# Designing a minibinder against an ArsR/SmtB transcription factor

A glycine, with no side chain to shield its backbone, sits just past a cluster of leucines on one of the target's helices. Together with neighbouring helices and loops, it forms a largely nonpolar site on this bacterial ArsR/SmtB family transcription factor.

Target sequence: MLNDNAEARDDAADPLDAIELQEMLLVLGDPVRFKIVKGLARLGEANCTRLDLPVSKSTATHHFQVLRNAGVISTRNEGTARLSTLREREMERRFPGFLKAVLQQQD

The starting binder had 91 residues and met the site with its first and third helices.

Starting sequence: MSKEEVRAKLYKLFIKLKLIIHEVKKNFKKDKVDFKEDQFKSILKAMKPLAKDGDKEGKKIYKLAQKEYDDFKKAYKKKKKKKKKKKKKKN

Co-folded model of the target and the binder:
Amino acid sequence: MLNDNAEARDDAADPLDAIELQEMLLVLGDPVRFKIVKGLARLGEANCTRLDLPVSKSTATHHFQVLRNAGVISTRNEGTARLSTLREREMERRFPGFLKAVLQQQD
Amino acid sequence: MSKEEVRAKLYKLFIKLKLIIHEVKKNFKKDKVDFKEDQFKSILKAMKPLAKDGDKEGKKIYKLAQKEYDDFKKAYKKKKKKKKKKKKKKN
Repeated sequence: MLNDNAEARDDAADPLDAIELQEMLLVLGDPVRFKIVKGLARLGEANCTRLDLPVSKSTATHHFQVLRNAGVISTRNEGTARLSTLREREMERRFPGFLKAVLQQQD
Repeated sequence: MSKEEVRAKLYKLFIKLKLIIHEVKKNFKKDKVDFKEDQFKSILKAMKPLAKDGDKEGKKIYKLAQKEYDDFKKAYKKKKKKKKKKKKKKN
């Protein structure tokens, strides 16, 4: 028990398991968050600067937090950079076909 | 059309609706505000038969789209009333 920390982490809640479809639609039905998601799909992994968002850095930080809290992206630190990626496999498991439909939608 | 294809179309139409709402709201500060009523009506008209033929989740997507449009119409009317009140005060 104590020598297997993976079992303790298996009890951690995944935000995607808790969020409902209606809330996810509202999360991705925002032009800045929509642009973030499309940009990450194109680049694979990026920080805020790489995405060239049409908002202030503080506003962009807020939108990344909303996406992270919803389980759409994960973020890791690399030196001073915060790099985000789409949780594509988890999104497809939880909401089959949803992320693909979002990525096919034109601005 | 499969259930998956119906749901995918509903997702796209909902996102399109939301993006248009945000675009119109961004222009509220401008003298020329295009309400884009024909685009909203076209989207909702396209969603209705898809929701009818869809599953429970498809119907929920359509109901949410209707609510989002209704909330937008209220915001637009409120903006027009505020502009009219300012004009009366100036006169």

Each new design added mutations to the running best and was compared with it. All structures and changes in binding below were predicted, and none was measured.

1. The first design carried K12A+F14L+E57Q. Binder Lys12 had touched target Ala101 and hydrogen-bonded to Gln104, while Phe14 and Glu57 lay against target Leu25 and Leu21, respectively. The predicted outcome for binding was a large loss. No reliable complex emerged, so contacts could not show which mutation was responsible.

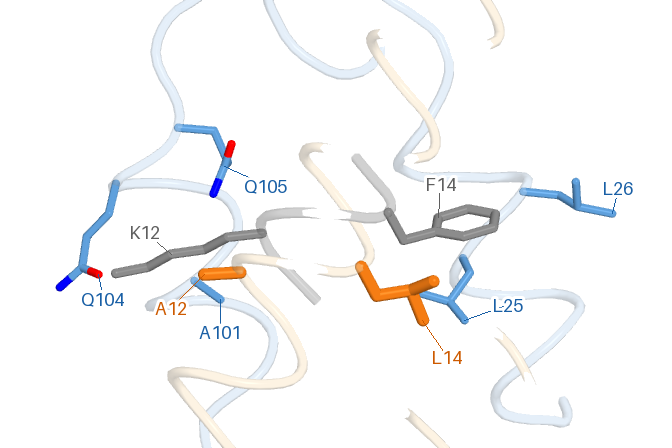
K12A+F14L near target Leu25, Ala101 and Gln104, with old side chains gray, new ones orange and target residues blue. Each close-up shows one of several predicted models, with close polar atoms joined by dashes; the text follows the consensus of the predictions, so the two can differ.

2. H22K+A51L+G54A replaced binder His22, which hydrogen-bonded to the backbone of target Gly29 and rested on Pro31, plus two residues without steady target contact. Predicted affinity fell sharply. The binder could not be placed with confidence. Lysine may suit this spot poorly, though the other mutations could have disturbed the binder's fold.

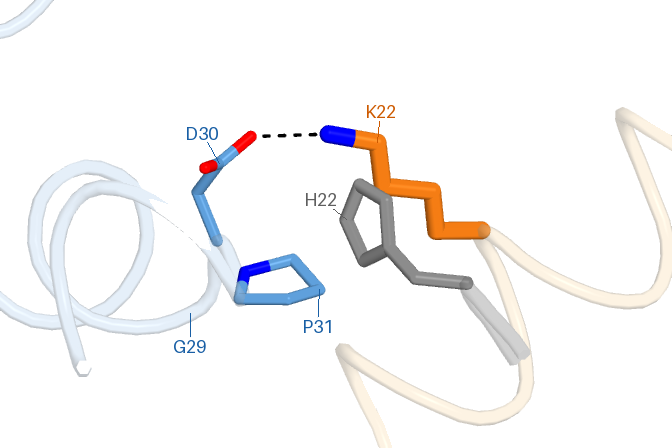
H22K beside target Gly29, Asp30 and Pro31.

3. K16R+K18G+H22K altered the first helix, where Lys16 grazed target Gln105 and both Lys18 and His22 met target Gly29. The binder was predicted to hold the target far less firmly, and no dependable pose was found. H22K was again a suspect, but so was the glycine, which tends to loosen helices.

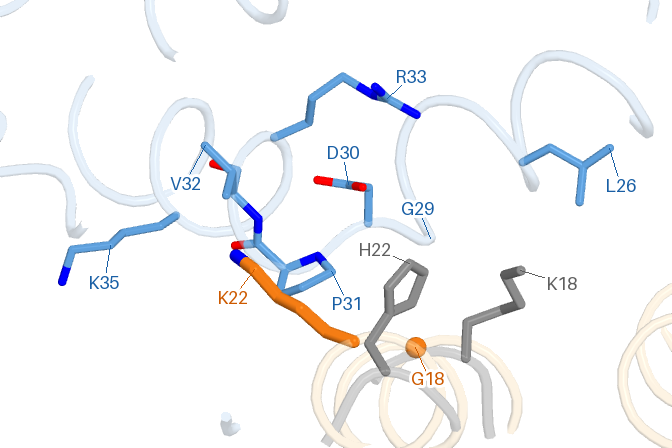
H22K+K18G overlaid on the earlier pose, near target Leu26, Gly29 and Pro31.

4. The binder was changed by K9A+L64F. Its Lys9 had no steady contact, while Leu64, on the third helix, lay against target Gln22, Leu25 and Leu26. What followed was enhanced predicted binding, making this the running best. Phe64 covered target Leu21, Gln22 and Leu25, and binder Tyr11 also reached Leu25, although Ile61 and Glu68 lost packing. The broad ring probably suited the leucine patch, but K9A was not tested separately.

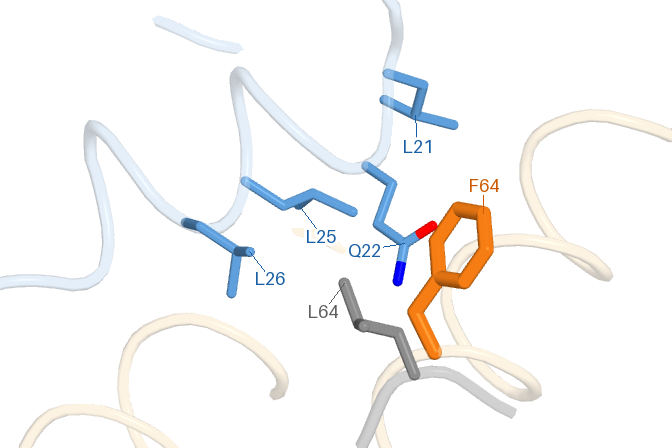
L64F among target Leu21, Gln22, Leu25 and Leu26.

5. Next came Y11L+K18E+K67Y. Binder Tyr11 had spanned target Leu21, Leu25, Gly97 and Phe98, Lys18 touched target Gly29, and Lys67 brushed target Gln22. This variant was dropped, with far worse predicted binding. Leu11 met target Phe98 and Ala101 but neither leucine, suggesting that the smaller side chain could not bridge the site. The charge reversal at binder position 18 may also have hurt.

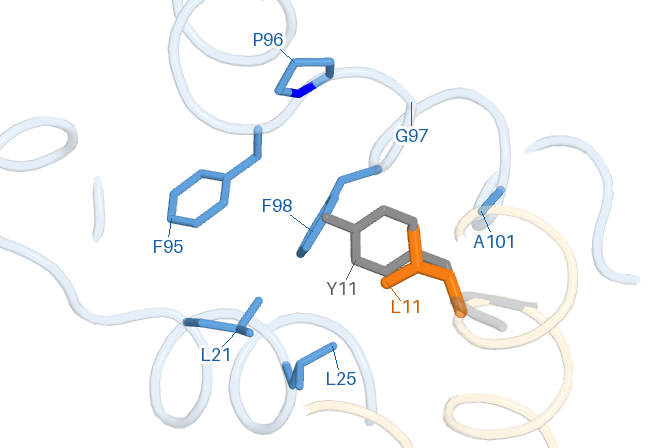
Y11L with target Leu21, Leu25, Gly97, Phe98 and Ala101.

6. K12S+K18M replaced two binder lysines, the first lying on target Ala101 and Gln104, the second on Gly29. Computed binding was essentially unaltered, and the running best stayed. Ser12 made a backbone hydrogen bond to target Gln105, and Met18 kept the contact with target Gly29. Neither positive charge seemed essential.

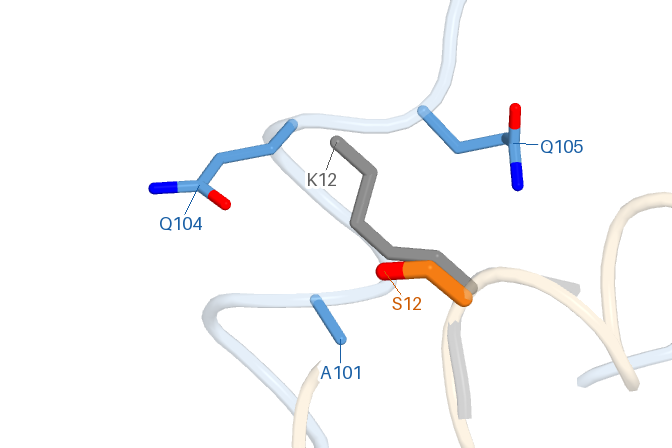
K12S near target Ala101, Gln104 and Gln105.

7. K60R+F64H changed the third helix, where Lys60 skimmed target Leu21 and Phe64 covered target Leu21, Gln22 and Leu25. Against the running best, the predicted outcome was a heavy loss. There was no trustworthy pose to inspect, but histidine's polar ring is plausibly a poor partner for leucines.

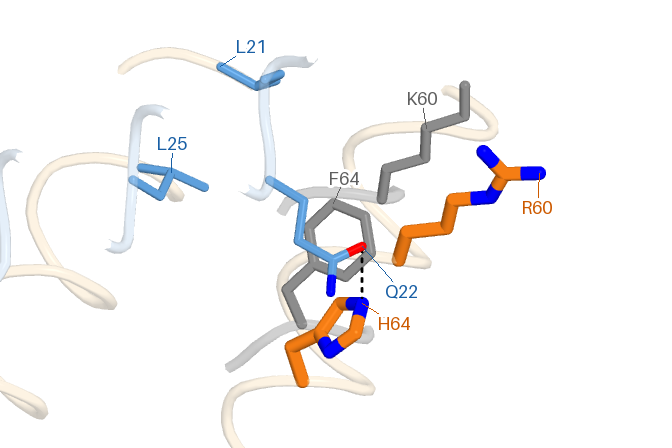
F64H+K60R beside target Leu21, Gln22 and Leu25.

8. Through K18M+H22G+E57D, the binder was modified at residues touching target Gly29 (Lys18 and His22), Pro31 (His22) and Leu21 (Glu57). Predicted affinity held about steady, and the mutations were not kept. Met18 and Asp57 retained their partners, while Gly22 only grazed target Pro31. The histidine's hydrogen bond appeared dispensable, perhaps offset by new packing of binder Ile15 on target Val102 and binder Glu68 on target Leu26.

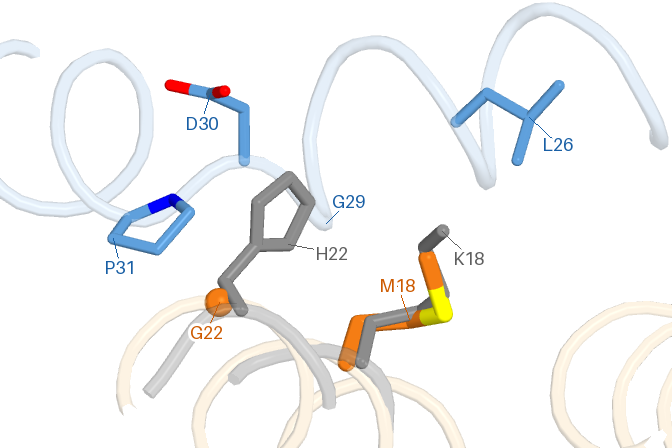
K18M+H22G near target Leu26, Gly29 and Pro31.

9. A8V+F14V+K18Y altered binder Ala8, which just reached target Ala101, along with Phe14 on target Leu25 and Lys18 on target Gly29. The modelled binder held the target less firmly. Val8 gained packing on target Gly97, Lys100 and Ala101, Val14 stayed on target Leu25, and Tyr18 met target Leu25 and Leu26. However, binder Tyr11 left Leu25 and His22 lost its hydrogen bond, so the rearrangement may have cost more than it added.

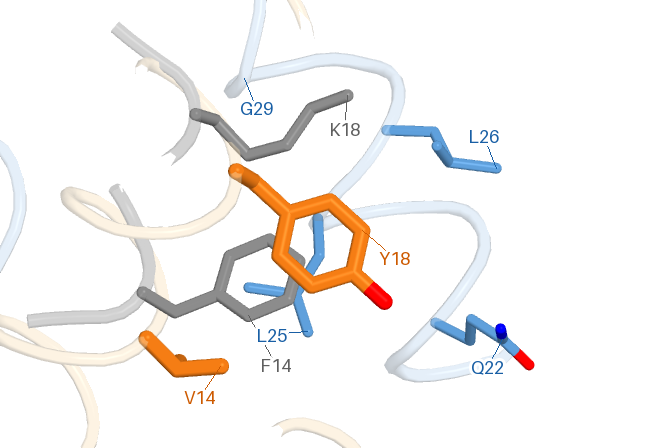
K18Y+F14V with target Leu25, Leu26 and Gly29.

10. F64L+E68K removed the binder's ring from target Leu21, Gln22 and Leu25, and reversed the charge of Glu68, at the edge of target Leu26. Severe impairment of predicted binding followed. Leu64 reached only target Gln22 and Leu25, Lys68 settled on target Leu26, and binder Tyr11 lost Leu25 as Ile61 regained its contacts. This supported a preference for phenylalanine at position 64, though E68K may have contributed.

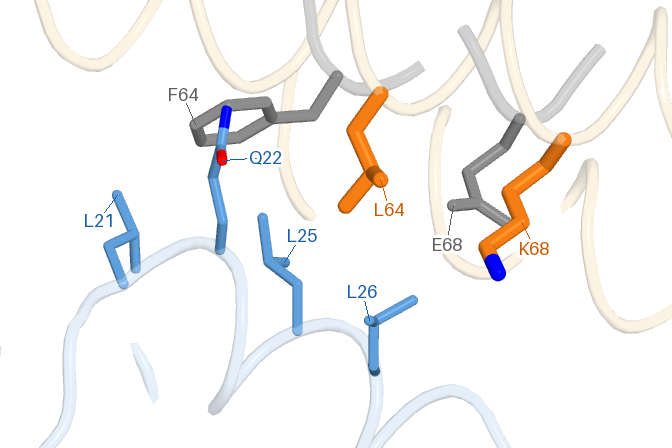
F64L+E68K beside target Leu21, Gln22, Leu25 and Leu26.

11. A8V+K12S+K79A revisited binder Ala8, lightly touching target Ala101, and Lys12, on target Ala101 and Gln104. Binder Lys79 had no steady partner. The variant was a keeper, predicted to bind better, and became the running best. Val8 nestled against target Gly97, Lys100 and Ala101, while Ser12 made its backbone hydrogen bond to target Gln105. Valine's extra nonpolar bulk is a plausible reason, although no design isolated it and design 9 had lost with it present.

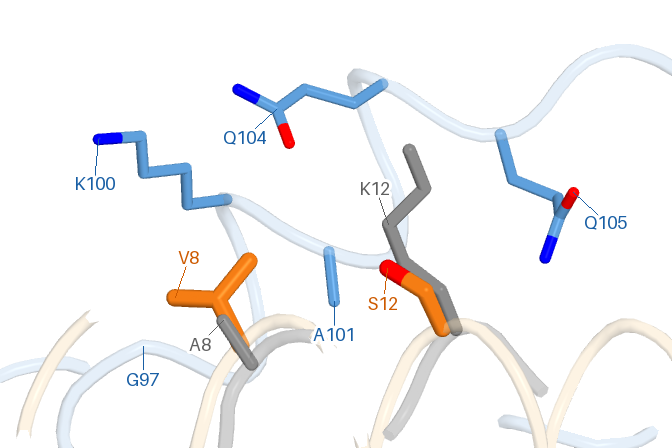
K12S+A8V near target Gly97, Lys100, Ala101 and Gln105.

12. I15V+K16R+F64N involved both contact helices. Binder Ile15 sat among target Phe34, Phe98, Ala101 and Val102, Lys16 brushed target Gln105, and Phe64 now covered target Gln22, Leu25 and Leu26. Computed binding was much weaker, with no reliable pose. Shrinking one nonpolar side chain and making another polar probably weakened both patches.

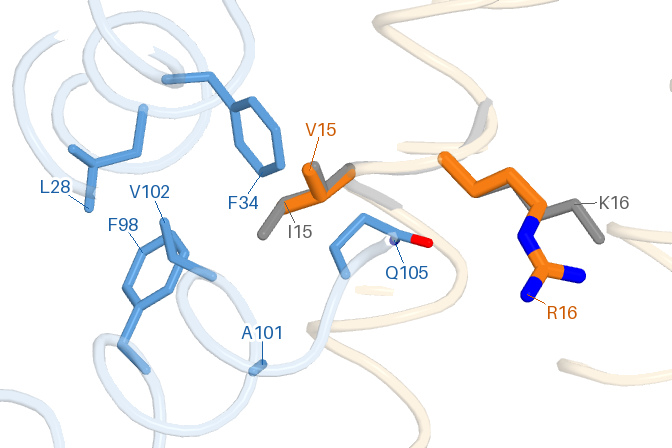
I15V+K16R overlaid on the earlier pose, with target Phe34, Phe98, Val102 and Gln105.

13. In E4Q+D71L+K77P, binder Glu4 had sat close to the similarly charged target Glu92, while Asp71 and Lys77 made no lasting contact. The predicted outcome was a loss. Gln4 removed the charge pairing and only grazed target Glu92, so the contacts did not explain the result. Proline may have disrupted the third helix.

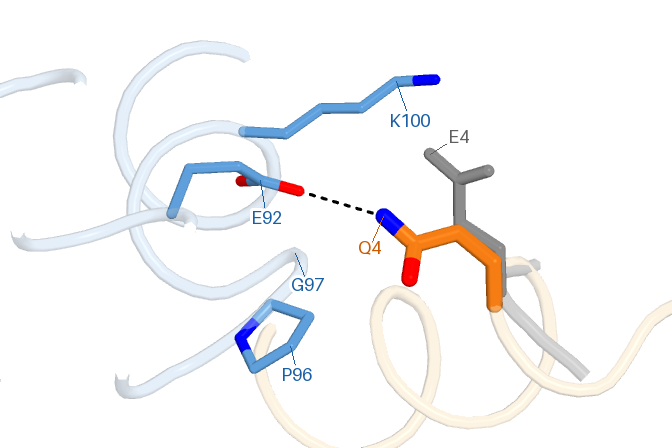
E4Q near target Glu92, Pro96 and Lys100.

14. F35K+K60E modified binder Phe35, a loop residue without steady target contact, and Lys60, now resting on target Leu21. Predicted affinity fell. Glu60 kept that contact, but binder Leu19 lost target Phe34. The cause was unclear, though Phe35 may have supported the binder's own structure.

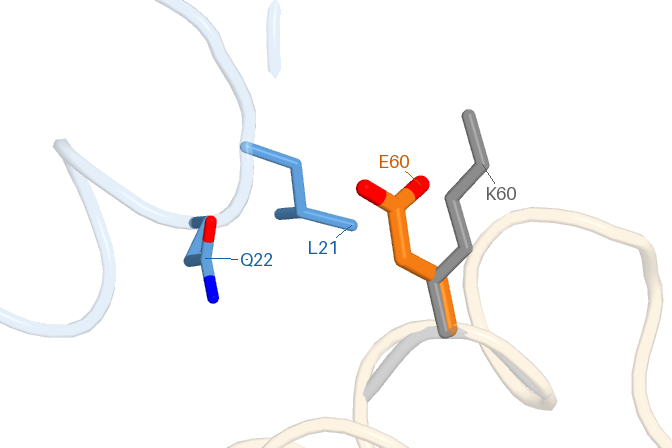
K60E beside target Leu21 and Gln22.

15. S12A+L19D changed binder Ser12, with its backbone hydrogen bond to target Gln105, and Leu19, which lay on target Pro31 and Phe34. The binder was expected to hold the target less firmly. Ala12 preserved the bond, whereas Asp19 made no steady contact. Offering a charged group to two nonpolar rings was the likelier problem.

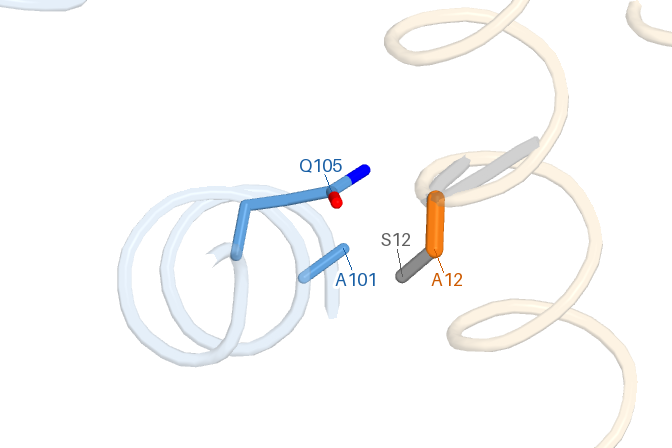
S12A with target Ala101 and Gln105.

16. The binder was changed by V8F+I15P+E57D. Its Val8 had met target Gly97, Lys100 and Ala101, Ile15 occupied the patch around target Phe34 and Phe98, and Glu57 touched target Leu21. Predicted binding was greatly impaired, and no convincing complex formed. Proline may have broken the first helix, and phenylalanine may have been too bulky at position 8.

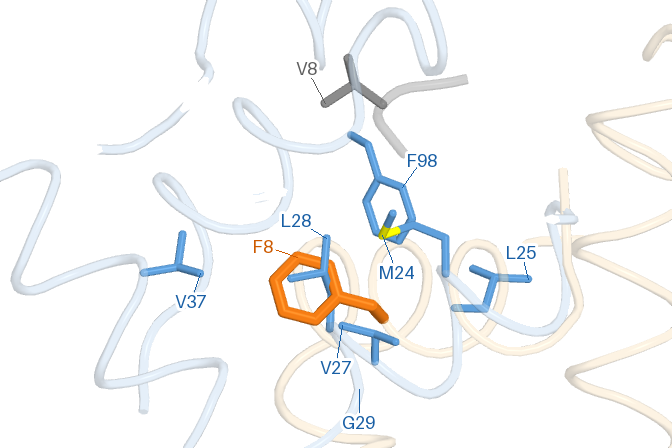
V8F overlaid on the earlier pose, with target Leu25, Leu28 and Phe98.

17. K26D+E57D reversed the charge of binder Lys26, which had no steady partner, and shortened Glu57, on target Leu21. The prediction showed no real gain or loss, so the running best stood. Asp57 still reached that leucine, suggesting that the extra length mattered little.

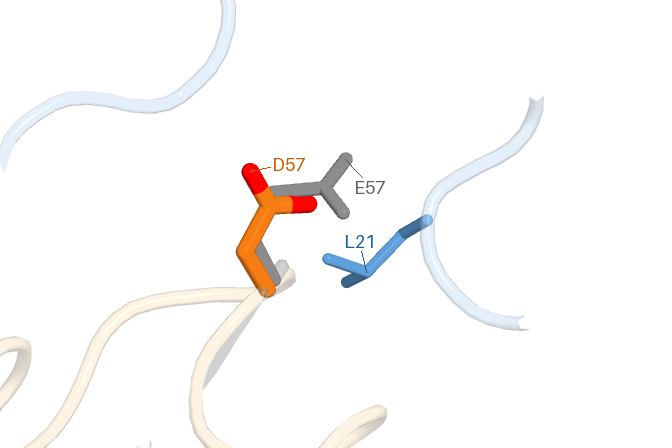
E57D beside target Leu21.

18. V8I+Y11F+L19R altered binder Val8, on target Gly97, Lys100 and Ala101; Tyr11, on target Leu21, Leu25, Gly97 and Phe98; and Leu19, on target Pro31 and Phe34. Computed binding was weaker. Ile8 shifted to target Pro96 and Gly97, and Phe11 traded target Leu21 and Gly97 for Leu28, Ala101 and Val102. Arg19 hydrogen-bonded to the backbone of target Gln106 and Asp107. These bonds at the chain's end probably could not repay lost packing, including that of binder Ile15 on target Phe98 and Val102.

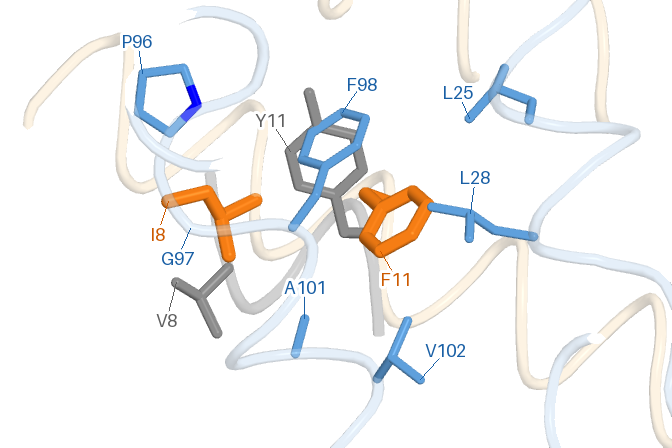
Y11F+V8I among target Leu25, Leu28, Pro96, Gly97 and Phe98.

The overall best was design 11, carrying A8V+K9A+K12S+L64F+K79A. It had a confidently modelled interface and was predicted to bind far better than the start.

Final sequence: MSKEEVRVALYSLFIKLKLIIHEVKKNFKKDKVDFKEDQFKSILKAMKPLAKDGDKEGKKIYKFAQKEYDDFKKAYKKAKKKKKKKKKKKN

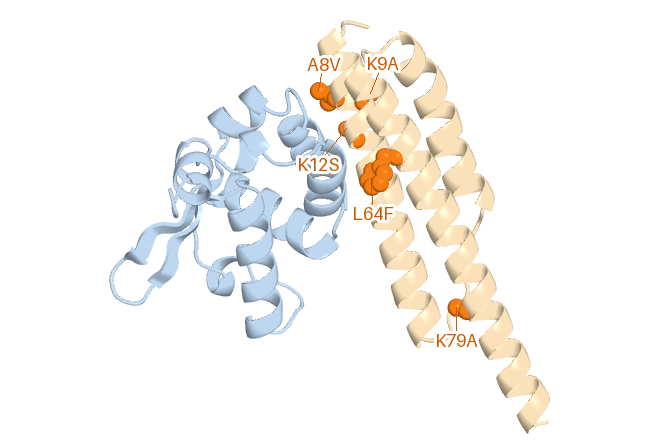
The final complex, with the target pale blue, the binder pale orange and side chains that differ from the start as orange spheres.

The predictions favored nonpolar packing from two intact helices, although every mutation was tested alongside others. On the binder, they favored phenylalanine at 64 over the target's leucines and tyrosine at 11 bridging to target Phe98. Medium-sized nonpolar side chains completed the interface: valine at 8 by target Gly97 and Ala101, isoleucine at 15 among target Phe34, Phe98 and Val102, and leucine at 19 on target Pro31 and Phe34. Binder Phe14, on target Leu25, was replaced only in losing designs.

The binder's edges appeared more forgiving, accepting serine at 12, methionine at 18, glycine at 22 and aspartate at 57. The predictions disfavored designs with proline in a contact helix, a smaller or polar residue at 64, a charge at 19, or lysine at 22.